# Shaping a nanobody against an Actinomyces DUF7426 protein

The target is a DUF7426 family protein from Actinomyces, or possibly one domain of it. The binding site combines several helices with a long loop rich in acidic residues. The binder is a 117-residue nanobody.

Target sequence: MLDLTKYAPYEPLTLKIGDWEITSPVPNTRTGLIIQKFLDRVGDEAAGTAQDEVEIDGWPETNEELSKMLLGEAEYERLAASDCPASYIFLATQAALIYWANGGNEAAVEMFIAHAYPTEGAAPKGR

Starting nanobody: EVQLVESGGGLVQTGGSLRLSCTASGSIAWFFYIGWYRQVPGTQYELVAGITLLGSINYEDSVKGRFTISRDNAKNTLYLQMNSLKPEDTGMYYCAGVEIVPLRRSWGQGTQVTVSS

The predicted pose of the binder on its target:
Amino acid sequence: MLDLTKYAPYEPLTLKIGDWEITSPVPNTRTGLIIQKFLDRVGDEAAGTAQDEVEIDGWPETNEELSKMLLGEAEYERLAASDCPASYIFLATQAALIYWANGGNEAAVEMFIAHAYPTEGAAPKGR
Amino acid sequence: EVQLVESGGGLVQTGGSLRLSCTASGSIAWFFYIGWYRQVPGTQYELVAGITLLGSINYEDSVKGRFTISRDNAKNTLYLQMNSLKPEDTGMYYCAGVEIVPLRRSWGQGTQVTVSS
């Protein structure tokens, strides 16, 4: 039997935003295919070859649907039933999209945050 | 729907500079791609420069080293700094981008750039 478990990224993403911990599951096949189509569209835009009409089959039409797809329905419902700020749910959703679109890449999330929310949050390395 | 409004076009001599601005009615962080396009009358639009969600920047080859795209998310504004302008840079410049949700492309109405000899 060939066991490939250690070669597969199957751990959920865990995000800390303020006092909240928010998780995003490893995408299933359907979600993974939708994310790949999103990446293909980004590439077409950057190459200048994209069609004017924007369509990605299966892409969510609302912020709620996008959050459910990327955080999972159970996690979204947990957060929506709580005092969690809506802005935290949306930020987590964007971070999850970037993370999974780049093969589970924390550095890609950090780059996105730096460009989308340019604030002096981290002090320089110092003594 | 996010609306995009360009400004900063005008008439300039060869070798001159212009700075285009594109102000959005909503957050430009919500665009998975946003950039500048140009058109000479009777031709197709061509991408001049754009920025992805991750901050990756691409330029058309003919403007590399002369043009700089940037954004100020606090002002919901995208910029194009155009230096060392040439007559072939003459055209209508448009700001455009695609929102993440709902997926929708938005175009500005354009600003004219004219570079004289």
């Amino acid at each position: 039997m060939l066991d490939l478990t250690k070669y597969a990224p199957y751990e959920p993403l865990t995000l800390k935003i303020g006092d909240w911990e928010i998780t995003s599951p490893v995408p299933n096949t359907r979600t993974g295919l939708i994310i790949q189509k999103f990446l293909d569209r980004v590439g077409d835009e950057a190459a200048g070859t994209a069609q004017d009409e924007v369509e990605i089959d299966g892409w969510p039409e609302t912020n709620e649907e996008l959050s459910k797809m990327l955080l999972g329905e159970a996690e979204y419902e947990r957060l929506a039933a709580s005092d969690c700020p809506a802005s935290y749910i949306f930020l987590a959703t964007q971070a999850a999209l970037i993370y999974w679109a780049n093969g589970g890449n924390e550095a890609a999330v950090e780059m996105f945050i730096a460009h989308a929310y340019p604030t002096e949050g981290a002090a320089p390395k110092g003594r | 729907e996010v609306q995009l409004v360009e400004s900063g076009g005008g008439l300039v001599q060869t070798g001159g500079s212009l700075r285009l601005s594109c102000t959005a009615s909503g957050s430009i962080a919500w665009f998975f791609y946003i950039g500048w396009y140009r058109q000479v009358p009777g031709t197709q639009y061509e991408l001049v420069a754009g920025i992805t969600l991750l901050g990756s920047i691409n330029y058309e080859d003919s403007v590399k080293g002369r043009f700089t795209i940037s954004r100020d998310n606090a002002k919901n504004t995208l910029y194009l700094q155009m230096n060392s302008l040439k007559p072939e840079d003459t055209g209508m410049y448009y700001c455009a981008g695609v929102e993440i949700v709902p997926l929708r492309r938005s175009w500005g109405q354009g600003t004219q750039v004219t570079v004289s000899s």

Residues are numbered sequentially along each chain, not by an antibody scheme. All structures and binding effects described here are computed, not measured.

On the target, one helical stretch presents F38, R41, V42, E45 and A46, and the loop that follows carries D52, V54, W59 and E61. Further helices contribute F90, Q94, I98, F112 and A116. Each candidate makes two replacements in the template, the best design so far, and is compared with it.

## 1. Candidate A29F/L54V

In the binder's CDR1, A29 grazes target Q94 and A116. In CDR2, L54 packs against target I98 and F112 and hydrogen-bonds through its backbone to H115. As a result of A29F/L54V, predicted affinity toward the target is gained, and this candidate becomes the template.

F29 finds no steady partner. The binder's new V54 keeps the hydrophobic contacts but loses the hydrogen bond. These contacts do not explain the gain.

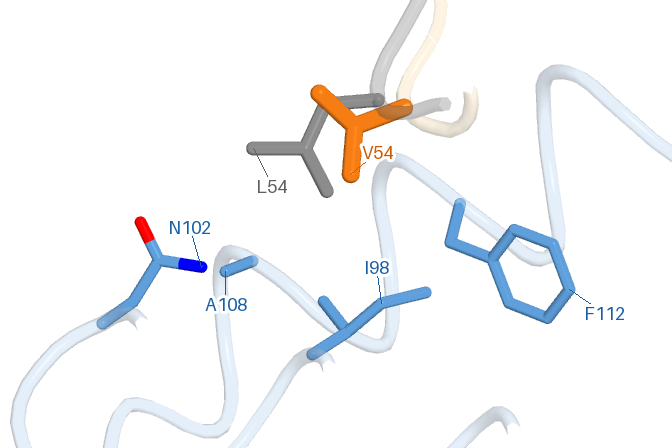
L54V beside target I98 and F112, with the old side chain in gray, the new one in orange and target residues in blue. Only one of the repeated predictions is pictured each time, with dashes for its possible hydrogen bonds; the text follows the consensus of the predictions, so the two can differ.

## 2. Candidate F32D/L103H

Binder F32, in CDR1, rests on target F38, R41 and V42. Binder L103, in CDR3, lies against target V54, I56 and W59. F32D/L103H is a large predicted loss for binding, and the template stands.

D32 no longer reaches R41, while H103 leaves target V54 and picks up F38 and R41. Both replacements put polar groups against largely hydrophobic surfaces, which probably costs more in shed water than the contacts repay.

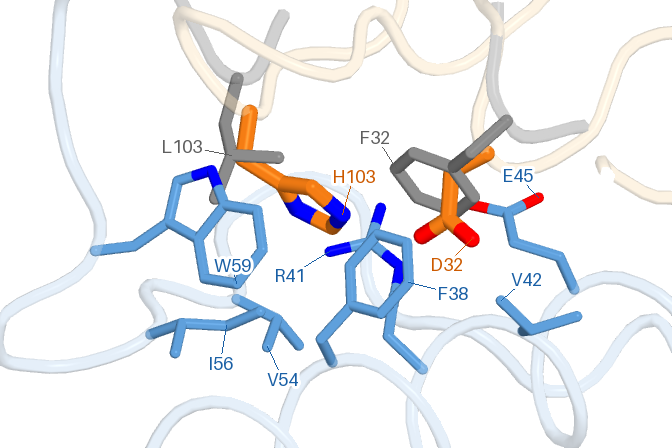
F32D and L103H among target F38, R41, V42, I56 and W59.

## 3. Candidate P102R/L103R

Binder P102 only brushes target E61, while L103 covers the hydrophobic side chains of the target loop. After P102R/L103R, the binder is predicted to bind more loosely, so neither replacement is kept.

R102 makes no lasting contact. R103 forms a salt bridge with target E61 and stays on W59, but gives up target V54 and I56. The pose shifts, and binder L53 leaves target I98 and F112. An exposed salt bridge seems a poor exchange for this packing.

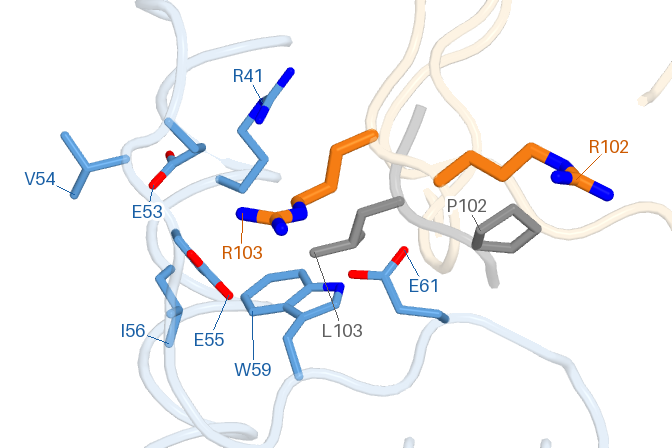
P102R and L103R near target V54, I56, W59 and E61.

## 4. Candidate N58V/R105Y

Binder N58, in CDR2, sits against target A46 and hydrogen-bonds to its backbone. Binder R105, in CDR3, forms salt bridges with target E45 and D52, although it lies close to the like-charged R41. As a result of N58V/R105Y, much predicted affinity is lost, and the template is unchanged.

V58 still touches A46, but its side chain cannot hydrogen-bond. Y105 bonds to target R41 and the Q51 backbone, yet has no charge to offer the two acids. Either missing interaction could be responsible.

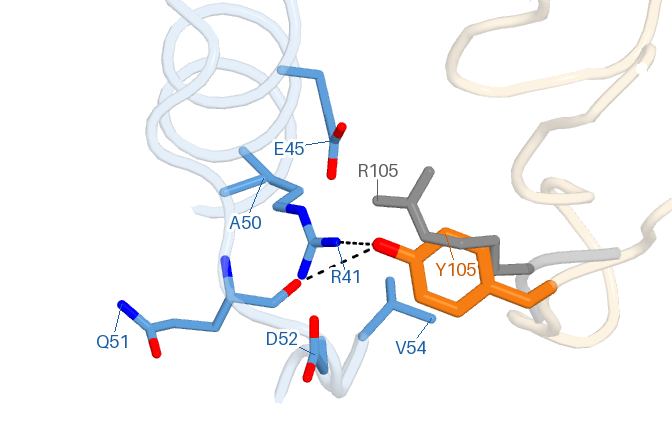
R105Y with target R41, E45, Q51 and D52.

## 5. Candidate L53Y/R105H

Binder L53, in CDR2, packs against target I98 and F112, and R105 pairs with target E45 and D52. L53Y/R105H is a large loss for modelled binding and is discarded.

Y53 adds contacts with target F38, L97 and the Q94 backbone. H105 bonds to the backbone of target A50 and D52 but makes no salt bridge. The pose moves, taking binder V54 off target I98 and F112. Tyrosine may crowd this patch, and the mostly neutral histidine is probably a weak substitute for arginine.

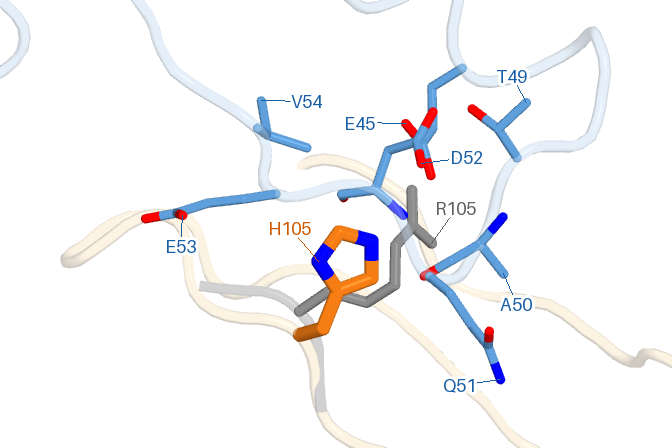
R105H near target E45, A50, Q51 and D52.

## 6. Candidate I28W/N58Y

Binder I28, in CDR1, has no steady contact, whereas N58 bonds to the backbone of target A46. After I28W/N58Y, the binder is expected to bind far more loosely, and the template stays.

W28 reaches target S87 and F90. Y58 lies on target A47 without the bond to A46, and binder R105 loses its salt bridge to D52. Tyrosine may be too long to make the close polar contact that asparagine provides.

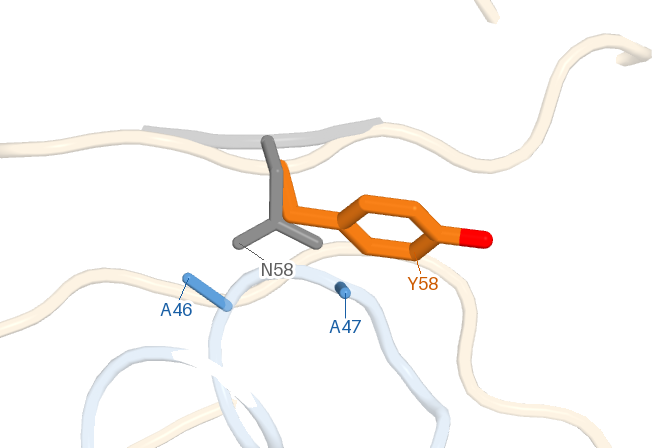
N58Y beside target A46 and A47.

## 7. Candidate F29L/Y33F

Both positions are in CDR1. Binder F29 has no stable partner, and Y33 packs against target E45 and A46. As a result of F29L/Y33F, predicted affinity is gained, and both replacements enter the template.

L29 settles against target A116 and Y117, with its backbone bonded to Q94. F33 keeps the tyrosine's contacts, suggesting that the hydroxyl is dispensable. Better seating of residue 29 is a plausible reason for the gain, though the two effects are not separated.

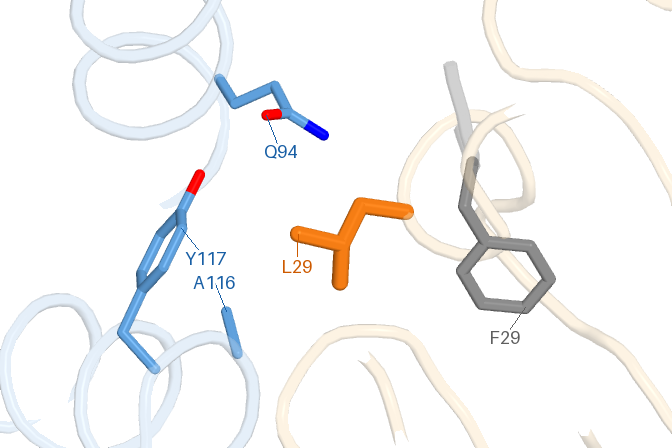
F29L near target Q94, A116 and Y117, with the old binder laid onto the new pose.

## 8. Candidate P102A/R105F

Binder P102 lightly touches target E61. In this template, R105 forms a salt bridge with target E45, near R41. P102A/R105F is a large predicted loss for binding and is not carried forward.

The complex cannot be modelled with confidence, so no new contacts can be assigned. Phenylalanine removes the positive charge, and losing proline may also loosen CDR3.

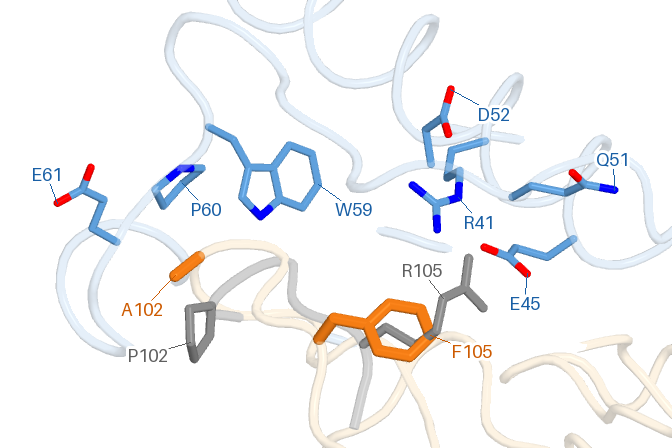
P102A and R105F with target E45, D52, W59 and E61.

## 9. Candidate W30N/N58S

Binder W30, in CDR1, packs against target F90, and N58 bonds to the backbone of target A46. After W30N/N58S, the binder likely binds tighter, according to the prediction, and this candidate becomes the template.

N30 retains only a glancing contact with F90, so the large ring appears unnecessary. S58 preserves both the packing and the hydrogen bond at A46, unlike valine or tyrosine. A small polar side chain seems to suit this spot, but the contacts do not show why the pair improves on the template.

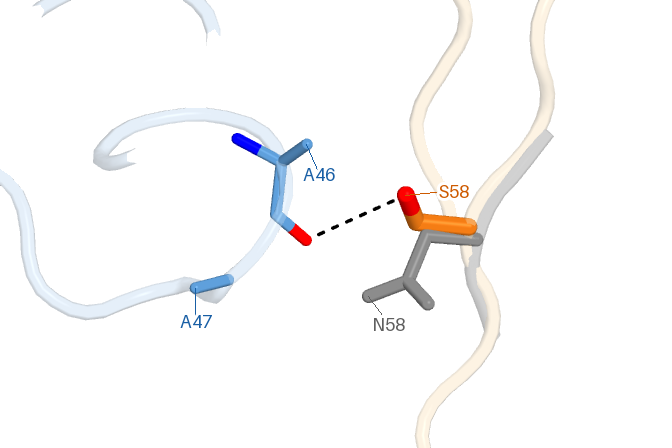
N58S beside target A46 and A47.

## 10. Candidate F33L/G55M

Binder F33 lies on target E45 and A46, and G55, in CDR2, skims target M111 and H115. As a result of F33L/G55M, predicted affinity falls sharply, and the template is retained.

L33 touches the same residues as before. M55 packs against target M111, F112 and H115, while binder V54 loses F112. Methionine may displace its neighbour or strain a turn that needs glycine, and leucine may cover the helix less well than a flat ring.

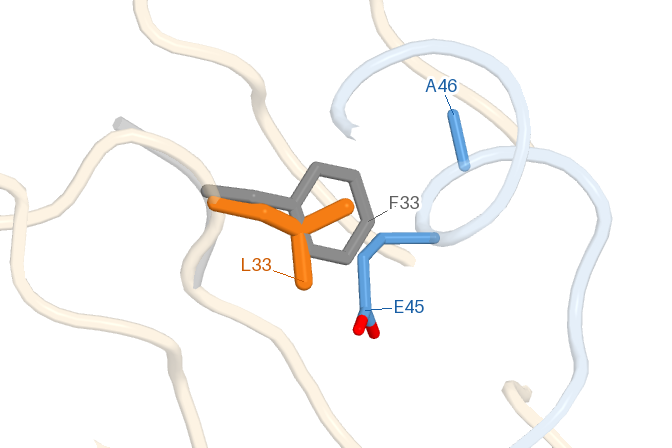
F33L against target E45 and A46.

## 11. Candidate S56D/I100L

Binder S56, in CDR2, makes only slight contact with target M111. Binder I100, in CDR3, hydrogen-bonds through its backbone to target W59. S56D/I100L is roughly binding-neutral in the prediction, so the template stays.

D56 remains at the margin of the interface. L100 keeps the backbone bond and adds packing against target F38, while binder V98 loses target E45. The small changes may simply balance.

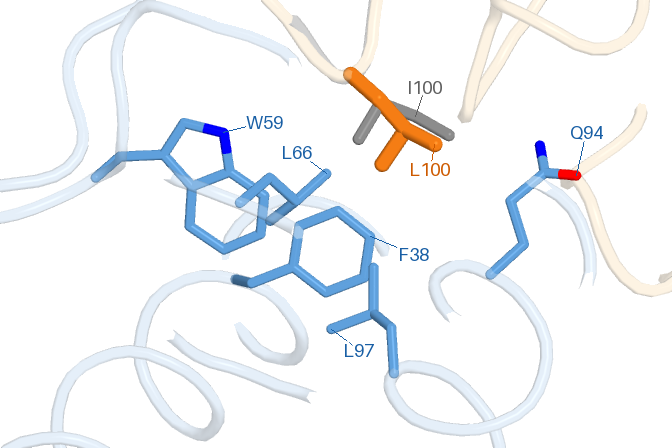
I100L near target F38, W59 and L66.

## 12. Candidate I100Y/V101M

Binder I100 makes its backbone bond to target W59, and V101 rests on target E61, T62 and L66. After I100Y/V101M, the binder is expected to bind about as before, and the pair is not adopted.

Y100 keeps that bond, packs against target L66 and Q94, and hydrogen-bonds to Q94. M101 extends to target P60 and N63. The extra contacts bring no clear benefit. Position 100 probably tolerates different side chains because its constant interaction uses the backbone.

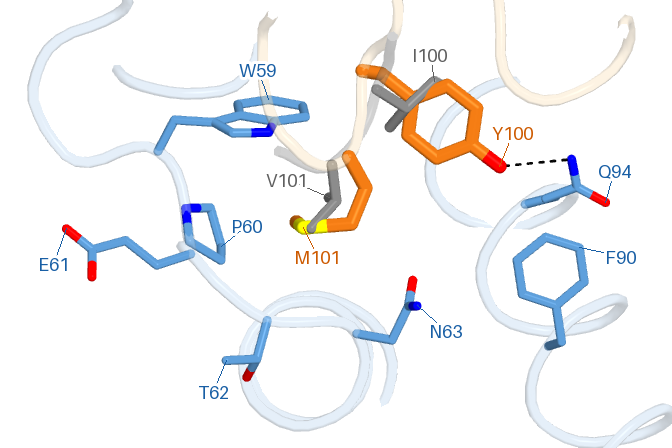
I100Y and V101M with target W59, E61, T62 and Q94.

## 13. Candidate F32Y/L53G

Binder F32 covers target F38, R41 and V42, and L53 packs against target I98 and F112. As a result of F32Y/L53G, predicted affinity is lost, and the template holds.

Y32 keeps all three partners, but G53 only grazes target F112 and H115. Binder S58 also loses its packing against A46. Uncovering the hydrophobic patch is the likelier cause, although a cost from the added hydroxyl cannot be excluded.

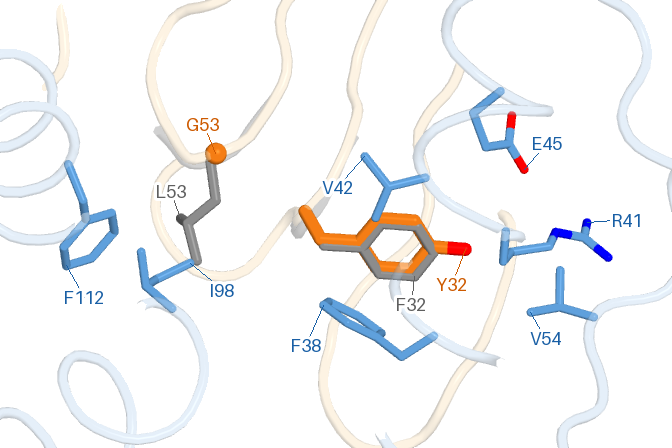
F32Y and L53G with target F38, R41, V42, I98 and F112.

## 14. Candidate L29Y/F33R

Binder L29 touches target A116 and bonds through its backbone to Q94, while F33 lies on target E45 and A46. L29Y/F33R is a large loss for predicted binding and is set aside.

Y29 keeps the leucine's contacts. R33 touches E45 without forming a salt bridge and leaves A46, and binder S58 loses its bond to that residue. Despite the nearby acid, position 33 appears to need a ring more than a charge.

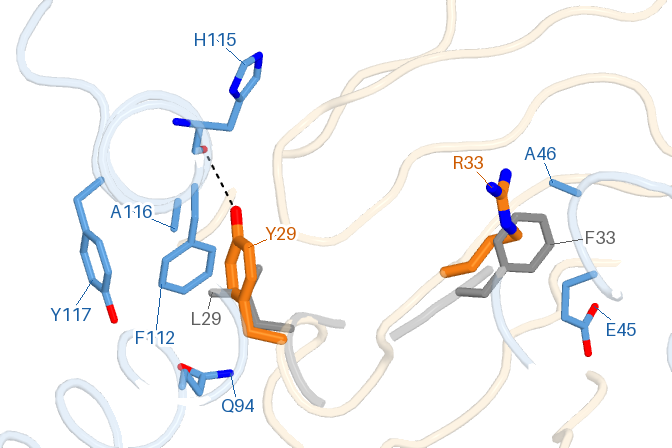
L29Y and F33R near target E45, A46, Q94 and A116.

## 15. Candidate V98M/L103R

In CDR3, binder V98 packs against target E45 and V54, and L103 against target V54, E55, I56 and W59. After V98M/L103R, the binder is predicted to bind far more loosely, so the template is kept.

M98 trades target V54 for R41. R103 merely brushes the loop, and binder R105 loses its bond to the Q51 backbone. As in candidate 3, arginine seems unable to replace leucine's hydrophobic hold on the loop.

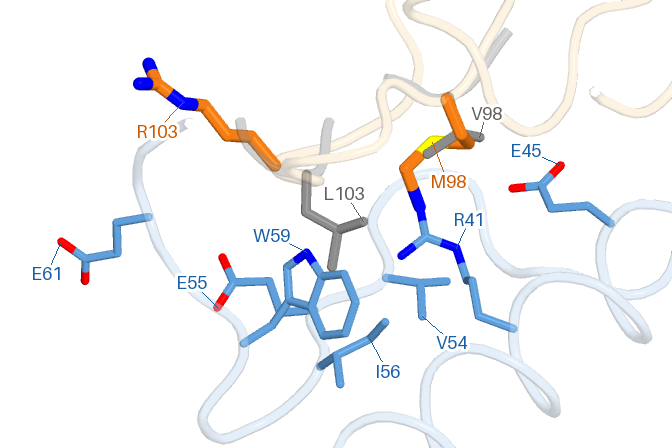
V98M and L103R among target R41, E45, V54, I56 and W59.

## 16. Candidate L53G/R105I

Binder L53 sits on target I98 and F112. R105 forms salt bridges with target E45 and D52 and bonds to the backbone of Q51 and D52. As a result of L53G/R105I, much predicted affinity is lost, and the template is unchanged.

No reliable pose emerges. The pair removes a hydrophobic side chain in one part of the site and a charge in another, probably leaving too little to hold the binder in place.

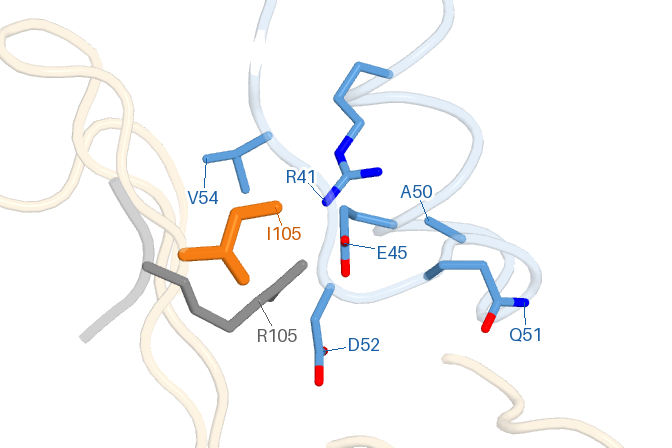
R105I with target R41, E45, Q51 and D52.

## The resulting design

The best design is candidate 9, which differs from the start by A29L/W30N/Y33F/L54V/N58S. It is predicted to bind far better than the starting nanobody, and its interface is modelled with confidence.

Final sequence: EVQLVESGGGLVQTGGSLRLSCTASGSILNFFFIGWYRQVPGTQYELVAGITLVGSISYEDSVKGRFTISRDNAKNTLYLQMNSLKPEDTGMYYCAGVEIVPLRRSWGQGTQVTVSS

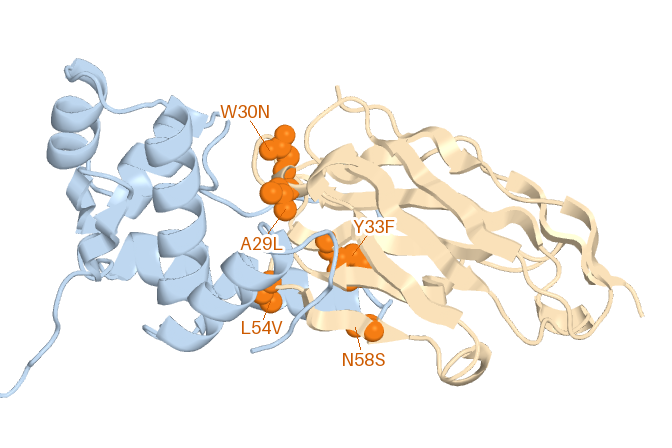
The whole final complex, with the target in pale blue, the binder in pale orange and the side chains that differ from the start as orange spheres.

## What the target wants from a binder

Because the replacements come in pairs, each positional preference is an inference. In CDR3, the predictions favor arginine at binder position 105, facing target E45 and D52, and leucine at 103, against target V54, I56 and W59. Every candidate that removes either fares worse.

On the helices, they favor aromatic rings at binder positions 32 and 33, over target F38, V42, E45 and A46, and aliphatic side chains at 53 and 54, against target I98 and F112. Leucine suits binder position 29, beside target A116, and a small hydrogen-bond donor suits 58, at the backbone of target A46. Binder positions 30, 56, 100 and 101 appear more tolerant.

The predictions disfavor charges at binder positions 32, 33 and 103, glycine or tyrosine at 53, and bulk at 55 or 58. Above all, they favor preserving the salt bridges and hydrophobic packing over adding new contacts at their expense.